# Side-chain replacements in a nanobody designed against a glutaredoxin-like protein

The target was a glutaredoxin-like protein: MSTNRRILTKKTENISNFINNYHSDVINEVEESITNNRVVVVGMAYNPHVSKVNKVLGEQGVQFKYLEYGSYFSMWSQRLSIKMFTGFPTYPQVFVDGTLIGGCDDTIKELNEGTLFNDLKKK

The starting nanobody, numbered sequentially along its chain, was: QVQLQESGGGLVQPGGSLRLSCAASGSIFSLDATGWYRQAPGKQRELVAAIISKGTLPYADSVKGRFTISRDNAKNTVYLQMNSLKPEDTAVYYCTAVSERRGRHYWGQGTQVTVSS

Computed backbone of the complex, before any changes:
């Protein structure tokens, strides 16, 4: 399902160029990772929700790639760039087969009540 | 916006103690982390200690066992207790706070700590 969030389209040329280049290397890495890995967790150091979701996925036998972008005191602009890319305002950001499924609580709900992880769990 | 006000700096003899305070005001509901950087002359800023809702982050190796960060949520104030001070601890100490949601990093104006005989 696509989103219908409004995005301002009228910008000056120099602002459009700035936005297009804003940490594009980080965005490329995230895109490559979600293309090449079935489950990706994007997070940051010392975030308890990131730690929790990584632990829960591990306990369920789900293999995943973890991308870490700094901590509370570093790389906040790179993390902002990822939020601008996905439209999701918090960490972790969890992807299954290239689809953003949400953060920690959303992932746990999917593991317990959904089907997206059914062929990814260890039996 | 968030405003951070440091206090408690000064001159102290080696082996002495100081307690720095950082009072936060304004739109503080979005703050995820508060901490202390220091900058000695000719050196880069160094994160010394920080605190989040679930506890403290690792201290800088140079201050482990001597410095303690704590928080009084009722006063919206974070403290840095500095014990067994050494001349190498001489620096301007900056209170800093981070709002991950806002993508913002806030700084106080700094307070001078000088450890000298």
């Amino acid at each position: 399902m696509s989103t219908n969030r409004r995005i301002l389209t009228k910008k000056t040329e120099n602002i459009s160029n700035f936005i297009n280049n804003y940490h594009s290397d980080v965005i490329n890495e995230v895109e490559e990772s979600i293309t090449n890995n079935r489950v990706v967790v994007v997070g940051m150091a010392y975030n308890p929700h990131v730690s929790k979701v990584n632990k829960v996925l591990g306990e369920q036998g789900v293999q995943f790639k973890y991308l870490e972008y700094g901590s509370y005191f570093s790389m906040w602009s790179q993390r902002l760039s990822i939020k601008m890319f996905t439209g999701f305002p918090t960490y972790p950001q969890v992807f299954v087969d290239g689809t953003l499924i949400g953060g920690c609580d959303d992932t746990i709900k999917e593991l317990n009540e959904g089907t997206l992880f059914n062929d990814l769990k260890k039996k | 916006q968030v405003q951070l006000q440091e206090s408690g700096g000064g001159l102290v003899q080696p082996g002495g103690s100081l307690r720095l305070s950082c009072a936060a005001s304004g739109s503080i509901f979005s703050l995820d982390a508060t901490g202390w950087y220091r900058q000695a002359p000719g050196k880069q800023r160094e994160l010394v200690a920080a605190i989040i809702s679930k506890g403290t982050l690792p201290y800088a190796d140079s201050v482990k066992g001597r410095f303690t960060i704590s928080r009084d949520n009722a006063k919206n104030t974070v403290y840095l207790q500095m014990n067994s001070l050494k001349p190498e601890d001489t620096a301007v100490y900056y209170c800093t706070a981070v709002s991950e949601r806002r993508g913002r990093h806030y700084w106080g104006q700094g307070t001078q700590v000088t450890v000298s005989s």

All structures and outcomes here were predicted by a model, and none was measured.

Variant 1. The replacements were A50Y in CDR2 and E100D in CDR3. Binder Ala50 had packed against target Phe73, while Glu100 touched target Met44, formed salt bridges with Arg79 and Lys83, and hydrogen-bonded to Lys83 through the backbone. Predicted binding was weaker than for the starting design, which remained the baseline. The model could not place the variant reliably. Tyrosine may have crowded Phe73, or the shorter aspartate may have fitted less well.

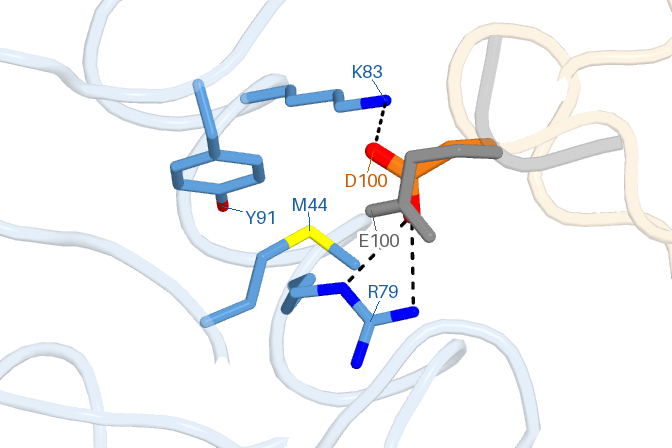
E100D near target Met44, Arg79, Lys83 and Tyr91, with the old side chain gray, the new one orange and target residues blue. The close-ups each come from a single predicted structure, whose polar contacts are dashed; the text counts only contacts that most of the models share.

Variant 2. P58K and T96R changed a CDR2 proline resting on target Tyr46 and a CDR3 threonine resting on target Phe73. Predicted affinity was lower, and neither was kept. No dependable pose emerged, so the cause was uncertain, although both replacements put long, charged side chains where compact ones had met aromatic rings.

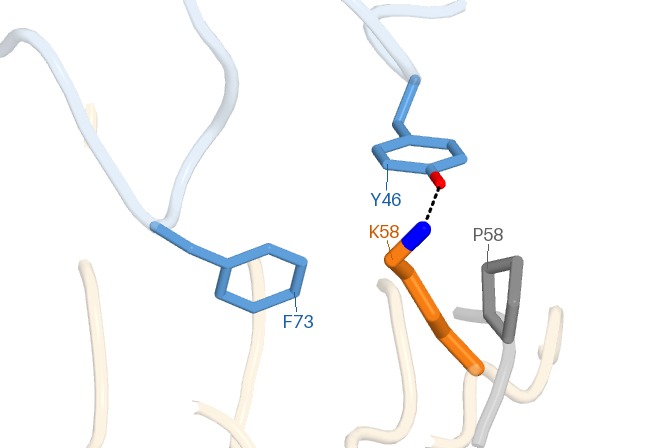
P58K with target Tyr46 and Phe73.

Variant 3. G103N replaced a CDR3 glycine that had no consistent contact with the target. The variant was superior by the score and became the baseline. Asn103 brushed target Trp76, Leu80 and Lys83. Adding a polar side chain probably extended the edge of the interface, and later models of this baseline's descendants showed it hydrogen-bonding to Lys83.

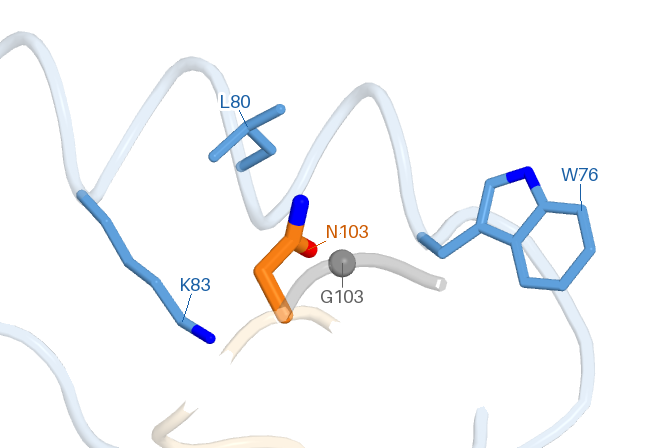
G103N with target Trp76, Leu80 and Lys83.

Variant 4. K54M altered the CDR2 lysine lying against target Pro48. Predicted affinity was essentially unchanged, so the baseline stood. Met54 made the same contact, suggesting that either flexible chain could cover the proline and that the charge mattered little.

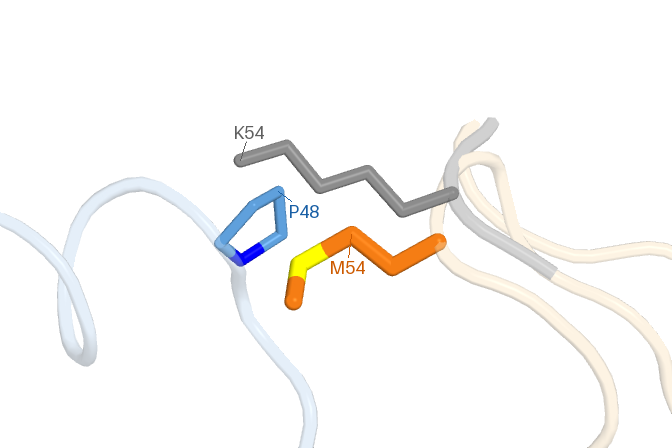
K54M with target Pro48.

Variant 5. T96K replaced the binder threonine packed against target Phe73. The variant scored about level with the baseline and was not adopted. Lys96 only grazed the ring, so close packing from this position appeared dispensable.

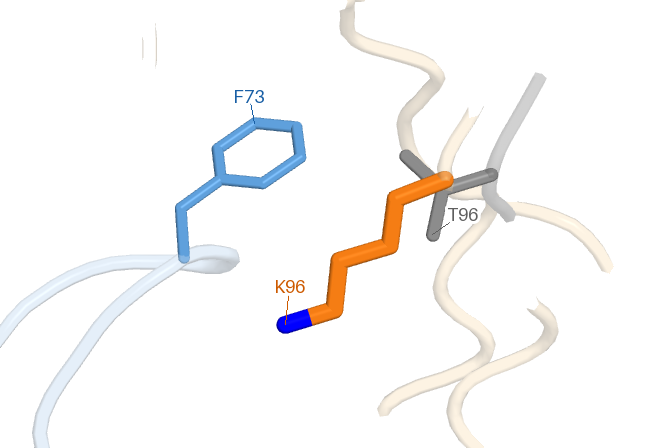
T96K with target Phe73.

Variant 6. K54M, at the contact with target Pro48, was paired with R101S in CDR3, where the arginine had lightly touched target Lys83, Pro89 and Thr90. Predicted binding hardly moved, and the baseline was retained. Met54 again covered Pro48, while Ser101 made no lasting contact. The arginine's glancing contacts seemed to be worth little.

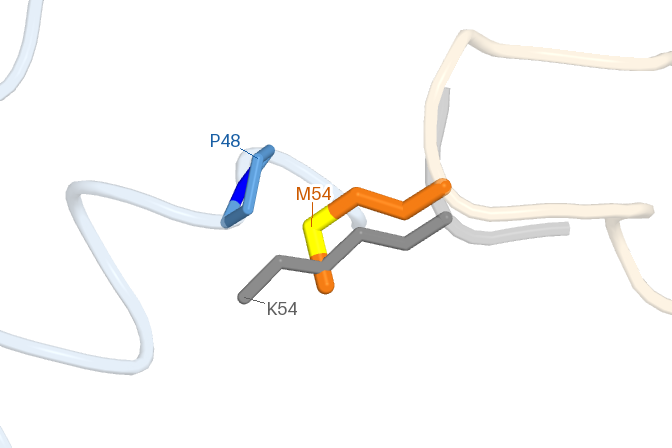
K54M with target Pro48.

Variant 7. I52S and K54M changed two CDR2 residues, with Ile52 having packed on target Tyr46 and Tyr72, and Lys54 on target Pro48. Predicted affinity was higher, and both entered the baseline. Ser52 hydrogen-bonded to the Tyr46 backbone and still touched Tyr72, while Met54 spread across Tyr46, Asn47, Pro48 and Ser51. Since K54M alone had been neutral, the gain appeared to need the serine, whose small size may have let the loop settle closer and given the methionine more surface to cover.

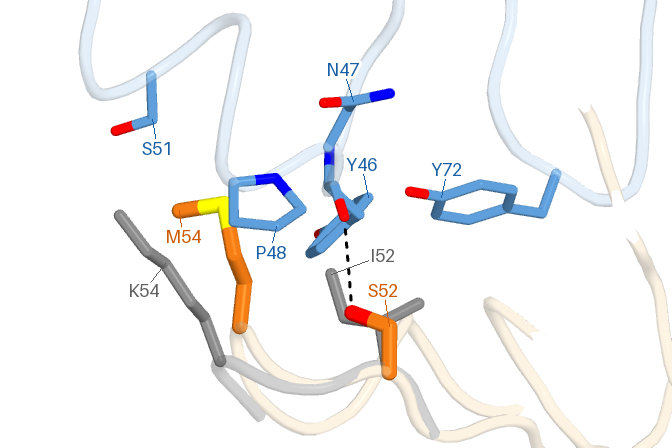
K54M and I52S with target Tyr46, Asn47, Pro48, Ser51 and Tyr72, the old binder laid onto the new pose.

Variant 8. A33T in CDR1 came with S52R and L57R in CDR2. Binder Ala33 had contacted target Tyr72 and Phe73, Ser52 the Tyr46 backbone and Tyr72, and Leu57 both Tyr46 and Phe73. Predicted binding was much weaker, and all three were discarded. The model found no convincing arrangement. Larger side chains, two of them charged, may have overfilled this aromatic patch, but no single replacement could be blamed.

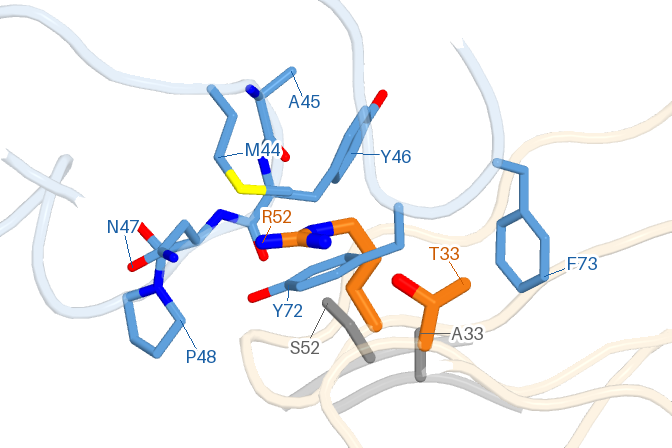
A33T and S52R with target Met44, Ala45, Tyr46, Asn47, Pro48, Tyr72 and Phe73, the variant laid onto the earlier design's pose.

Variant 9. A50R replaced the binder alanine under target Phe73. The variant was far inferior by the score and was dropped. Its pose was unreliable, but here one replacement was responsible. A space suited to a methyl group probably could not hold arginine's bulk and charge.

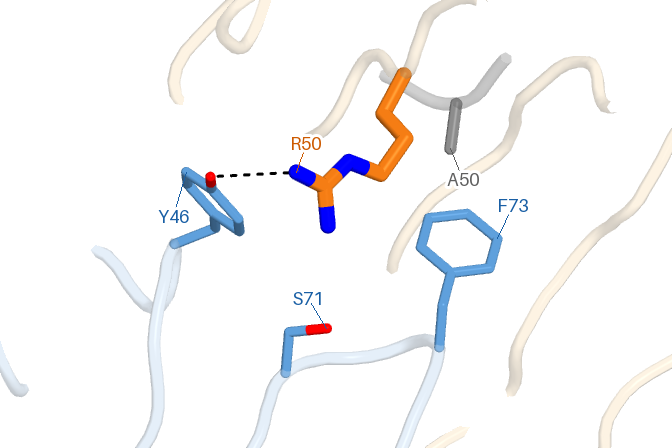
A50R with target Tyr46, Ser71 and Phe73.

Variant 10. T96V and H105R both lay in CDR3, where Thr96 had packed on target Phe73 and His105 had both packed on and hydrogen-bonded to target Trp76. Predicted binding was stronger, making this the baseline. Val96 touched Phe73 only lightly, Arg105 lay against Trp76 without the hydrogen bond, and binder Glu100 gained packing on target Lys83. Arginine can interact favorably with a tryptophan ring, and valine suits nonpolar surroundings, but their contributions were not separated.

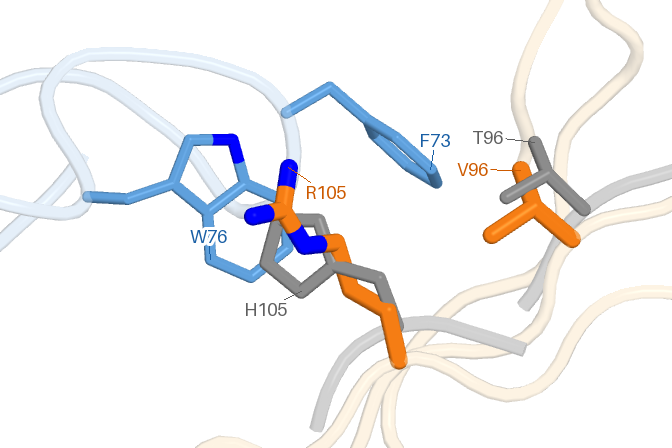
H105R and T96V with target Phe73 and Trp76.

Variant 11. T56N and L57I in CDR2 accompanied N103G. Binder Thr56 had grazed target Tyr46, Leu57 had packed on Tyr46 and Phe73, and Asn103 had hydrogen-bonded to target Lys83. Predicted affinity was much lower, leaving the baseline in place. Asn56 and Ile57 kept their predecessors' partners, but Gly103 merely brushed target Trp76. Binder Ser52 also lost its hydrogen bond and its Tyr72 contact, and Glu100 its packing on Lys83. Undoing G103N probably contributed, and the CDR2 replacements may have shifted that loop.

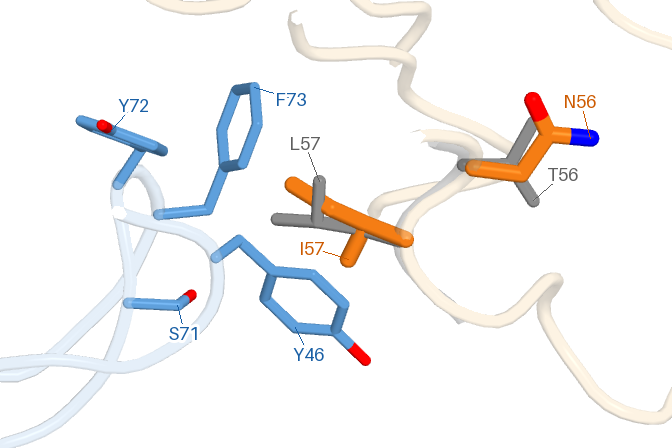
L57I and T56N with target Tyr46, Ser71, Tyr72 and Phe73.

Variant 12. A50E was combined with E100D. Binder Ala50 had touched target Phe73, while Glu100 by then packed on target Met44, Tyr72, Arg79, Lys83 and Tyr91 alongside its polar bonds. The variant fell far below the baseline by the score and was set aside. Glu50 still met Phe73, but binder Ala33 and Leu57 no longer did. Asp100 kept the salt bridges and backbone hydrogen bond, yet packed only on Met44 and Tyr72. The larger, charged residue at 50 may have displaced Phe73, while shortening residue 100 reduced its packing.

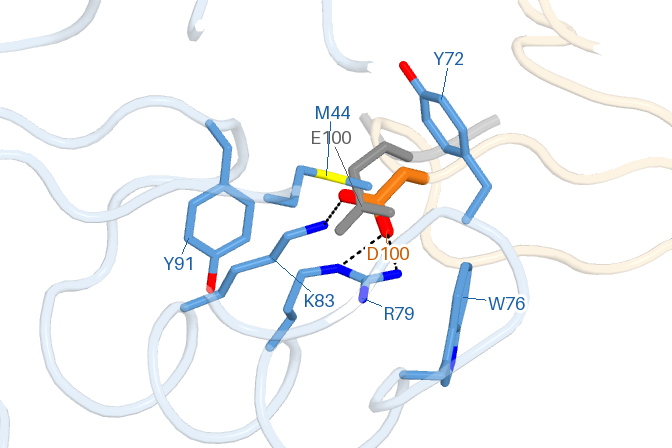
E100D with target Met44, Tyr72, Trp76, Arg79, Lys83 and Tyr91.

Variant 13. D32G, L57F and V98I touched all three CDRs. Binder Asp32 had rested on target Tyr72, Leu57 on Tyr46 and Phe73, and Val98 on Tyr72, Phe73 and Trp76. Predicted binding was weaker, and none was carried forward. Phe57 and Ile98 retained those partners, but Gly32 scarcely reached Tyr72. Binder Ser52 lost its packing on Tyr72 and Pro58 its packing on Tyr46, suggesting that the added bulk or the missing aspartate had loosened the fit.

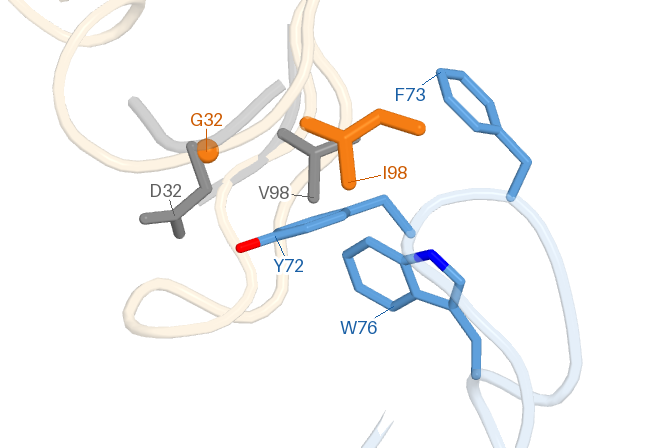
V98I and D32G with target Tyr72, Phe73 and Trp76.

Variant 14. E100D and R101W changed the binder glutamate bridging target Arg79 and Lys83 and the neighboring arginine that skimmed target Pro89 and Thr90. Predicted affinity was lower, so the baseline stayed. Asp100 again preserved the polar bonds but lost packing on Arg79, Lys83 and Tyr91, while Trp101 only skimmed Lys83, Pro89 and Thr90. Glutamate's extra methylene may have mattered, although the tryptophan could also have carried a cost.

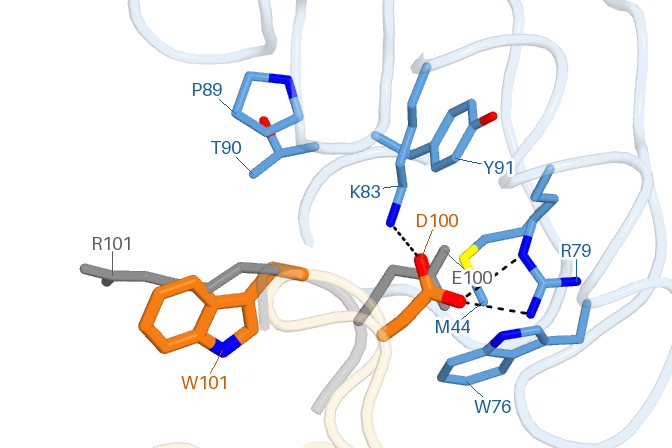
E100D and R101W with target Met44, Trp76, Arg79, Lys83, Pro89, Thr90 and Tyr91.

Variant 15. R101S alone shortened the binder residue that lightly contacted target Pro89 and Thr90. Predicted binding was about the same, and the replacement was not taken up. Ser101 made similarly faint contacts, consistent with a peripheral position.

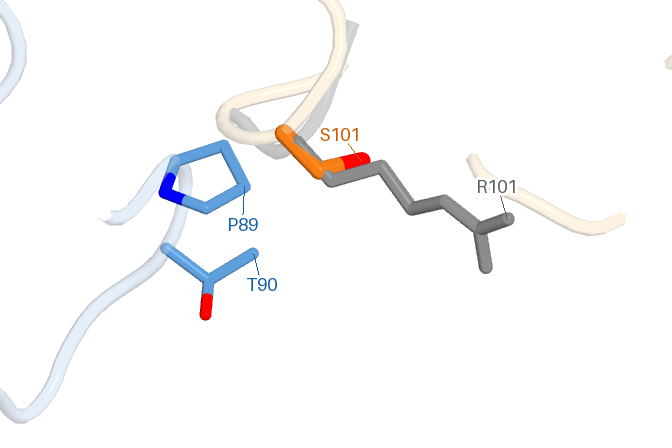
R101S with target Pro89 and Thr90.

Variant 16. The replacements were T34F in CDR1, L57I and E100I. Binder Thr34 had grazed target Phe73, Leu57 had packed on Tyr46 and Phe73, and Glu100 had bridged Arg79 and Lys83. Much weaker binding was predicted, and the baseline held. Phe34 and Ile57 kept the earlier contacts, but Ile100 touched only target Met44 and Tyr72, with no polar bonds. Binder Asn103 exchanged its Lys83 hydrogen bond for packing on Trp76. Leaving two positive target residues without an acidic partner was a likely cause, though L57I had also appeared in variant 11.

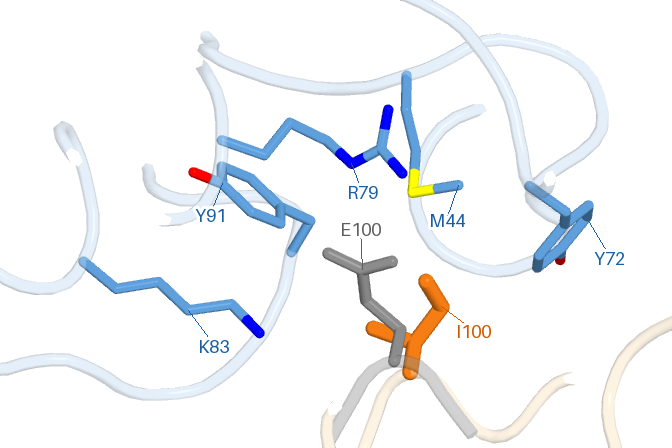
E100I with target Met44, Tyr72, Arg79, Lys83 and Tyr91.

Variant 17. T34Y was joined by S99D and R101S in CDR3. Binder Thr34 had lightly touched target Phe73, Ser99 had no regular contact, and Arg101 had grazed target Pro89 and Thr90. The variant was superior by the score, and all three were kept. Tyr34 still only brushed Phe73, Asp99 made no steady contact, and Ser101 skimmed Lys83, Pro89 and Thr90, while binder Glu100 lost packing on Lys83 and Tyr91. These contacts did not explain the gain. R101S alone had been neutral, but a more negative CDR3 may have suited target Arg79 and Lys83.

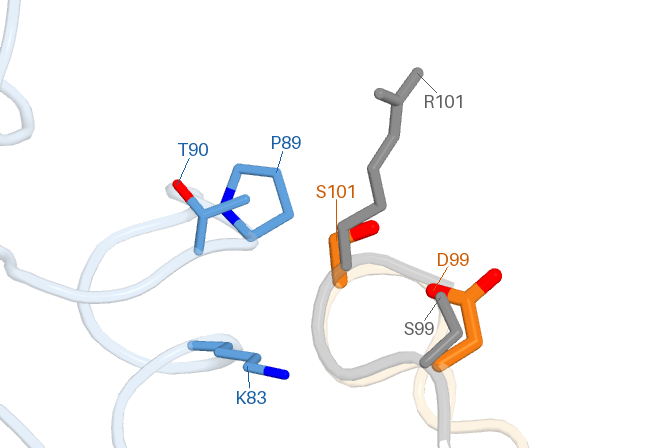
R101S and S99D with target Lys83, Pro89 and Thr90.

Variant 17 was the best design overall, with a confidently modelled interface and much higher predicted affinity than the start. It carried T34Y, I52S, K54M, T96V, S99D, R101S, G103N and H105R.

Its sequence was: QVQLQESGGGLVQPGGSLRLSCAASGSIFSLDAYGWYRQAPGKQRELVAAISSMGTLPYADSVKGRFTISRDNAKNTVYLQMNSLKPEDTAVYYCVAVDESRNRRYWGQGTQVTVSS

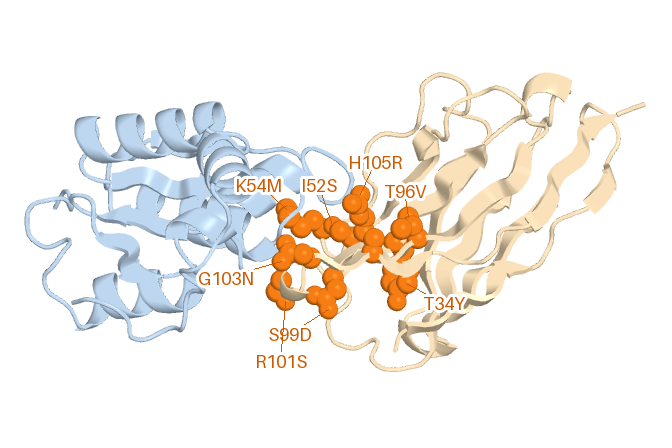
The final complex, with the target pale blue, the binder pale orange and side chains that differ from the start as orange spheres.

The predictions favored a close, largely nonpolar fit around target Tyr46, Tyr72 and Phe73. Binder Ala33, Ala50, Leu57, Pro58 and Val98 supplied it, helped by Asp32 and by framework Tyr37 and Leu47. Position 50 fared best as alanine, since every variant with a larger residue there was inferior by the score. Nearby, the model preferred a small hydrogen-bonding serine at 52 together with a flexible methionine at 54 over target Pro48.

At target Arg79 and Lys83, the predictions favored glutamate at binder position 100, offering both charge and reach, and asparagine at 103 as a hydrogen-bond partner. Arg105 against target Trp76 was favored in combination with Val96, while position 101 did not need its arginine. The changes to avoid, mostly judged from combined replacements, were bulk or charge at binder positions 50, 52 and 57, and shortening or neutralizing Glu100.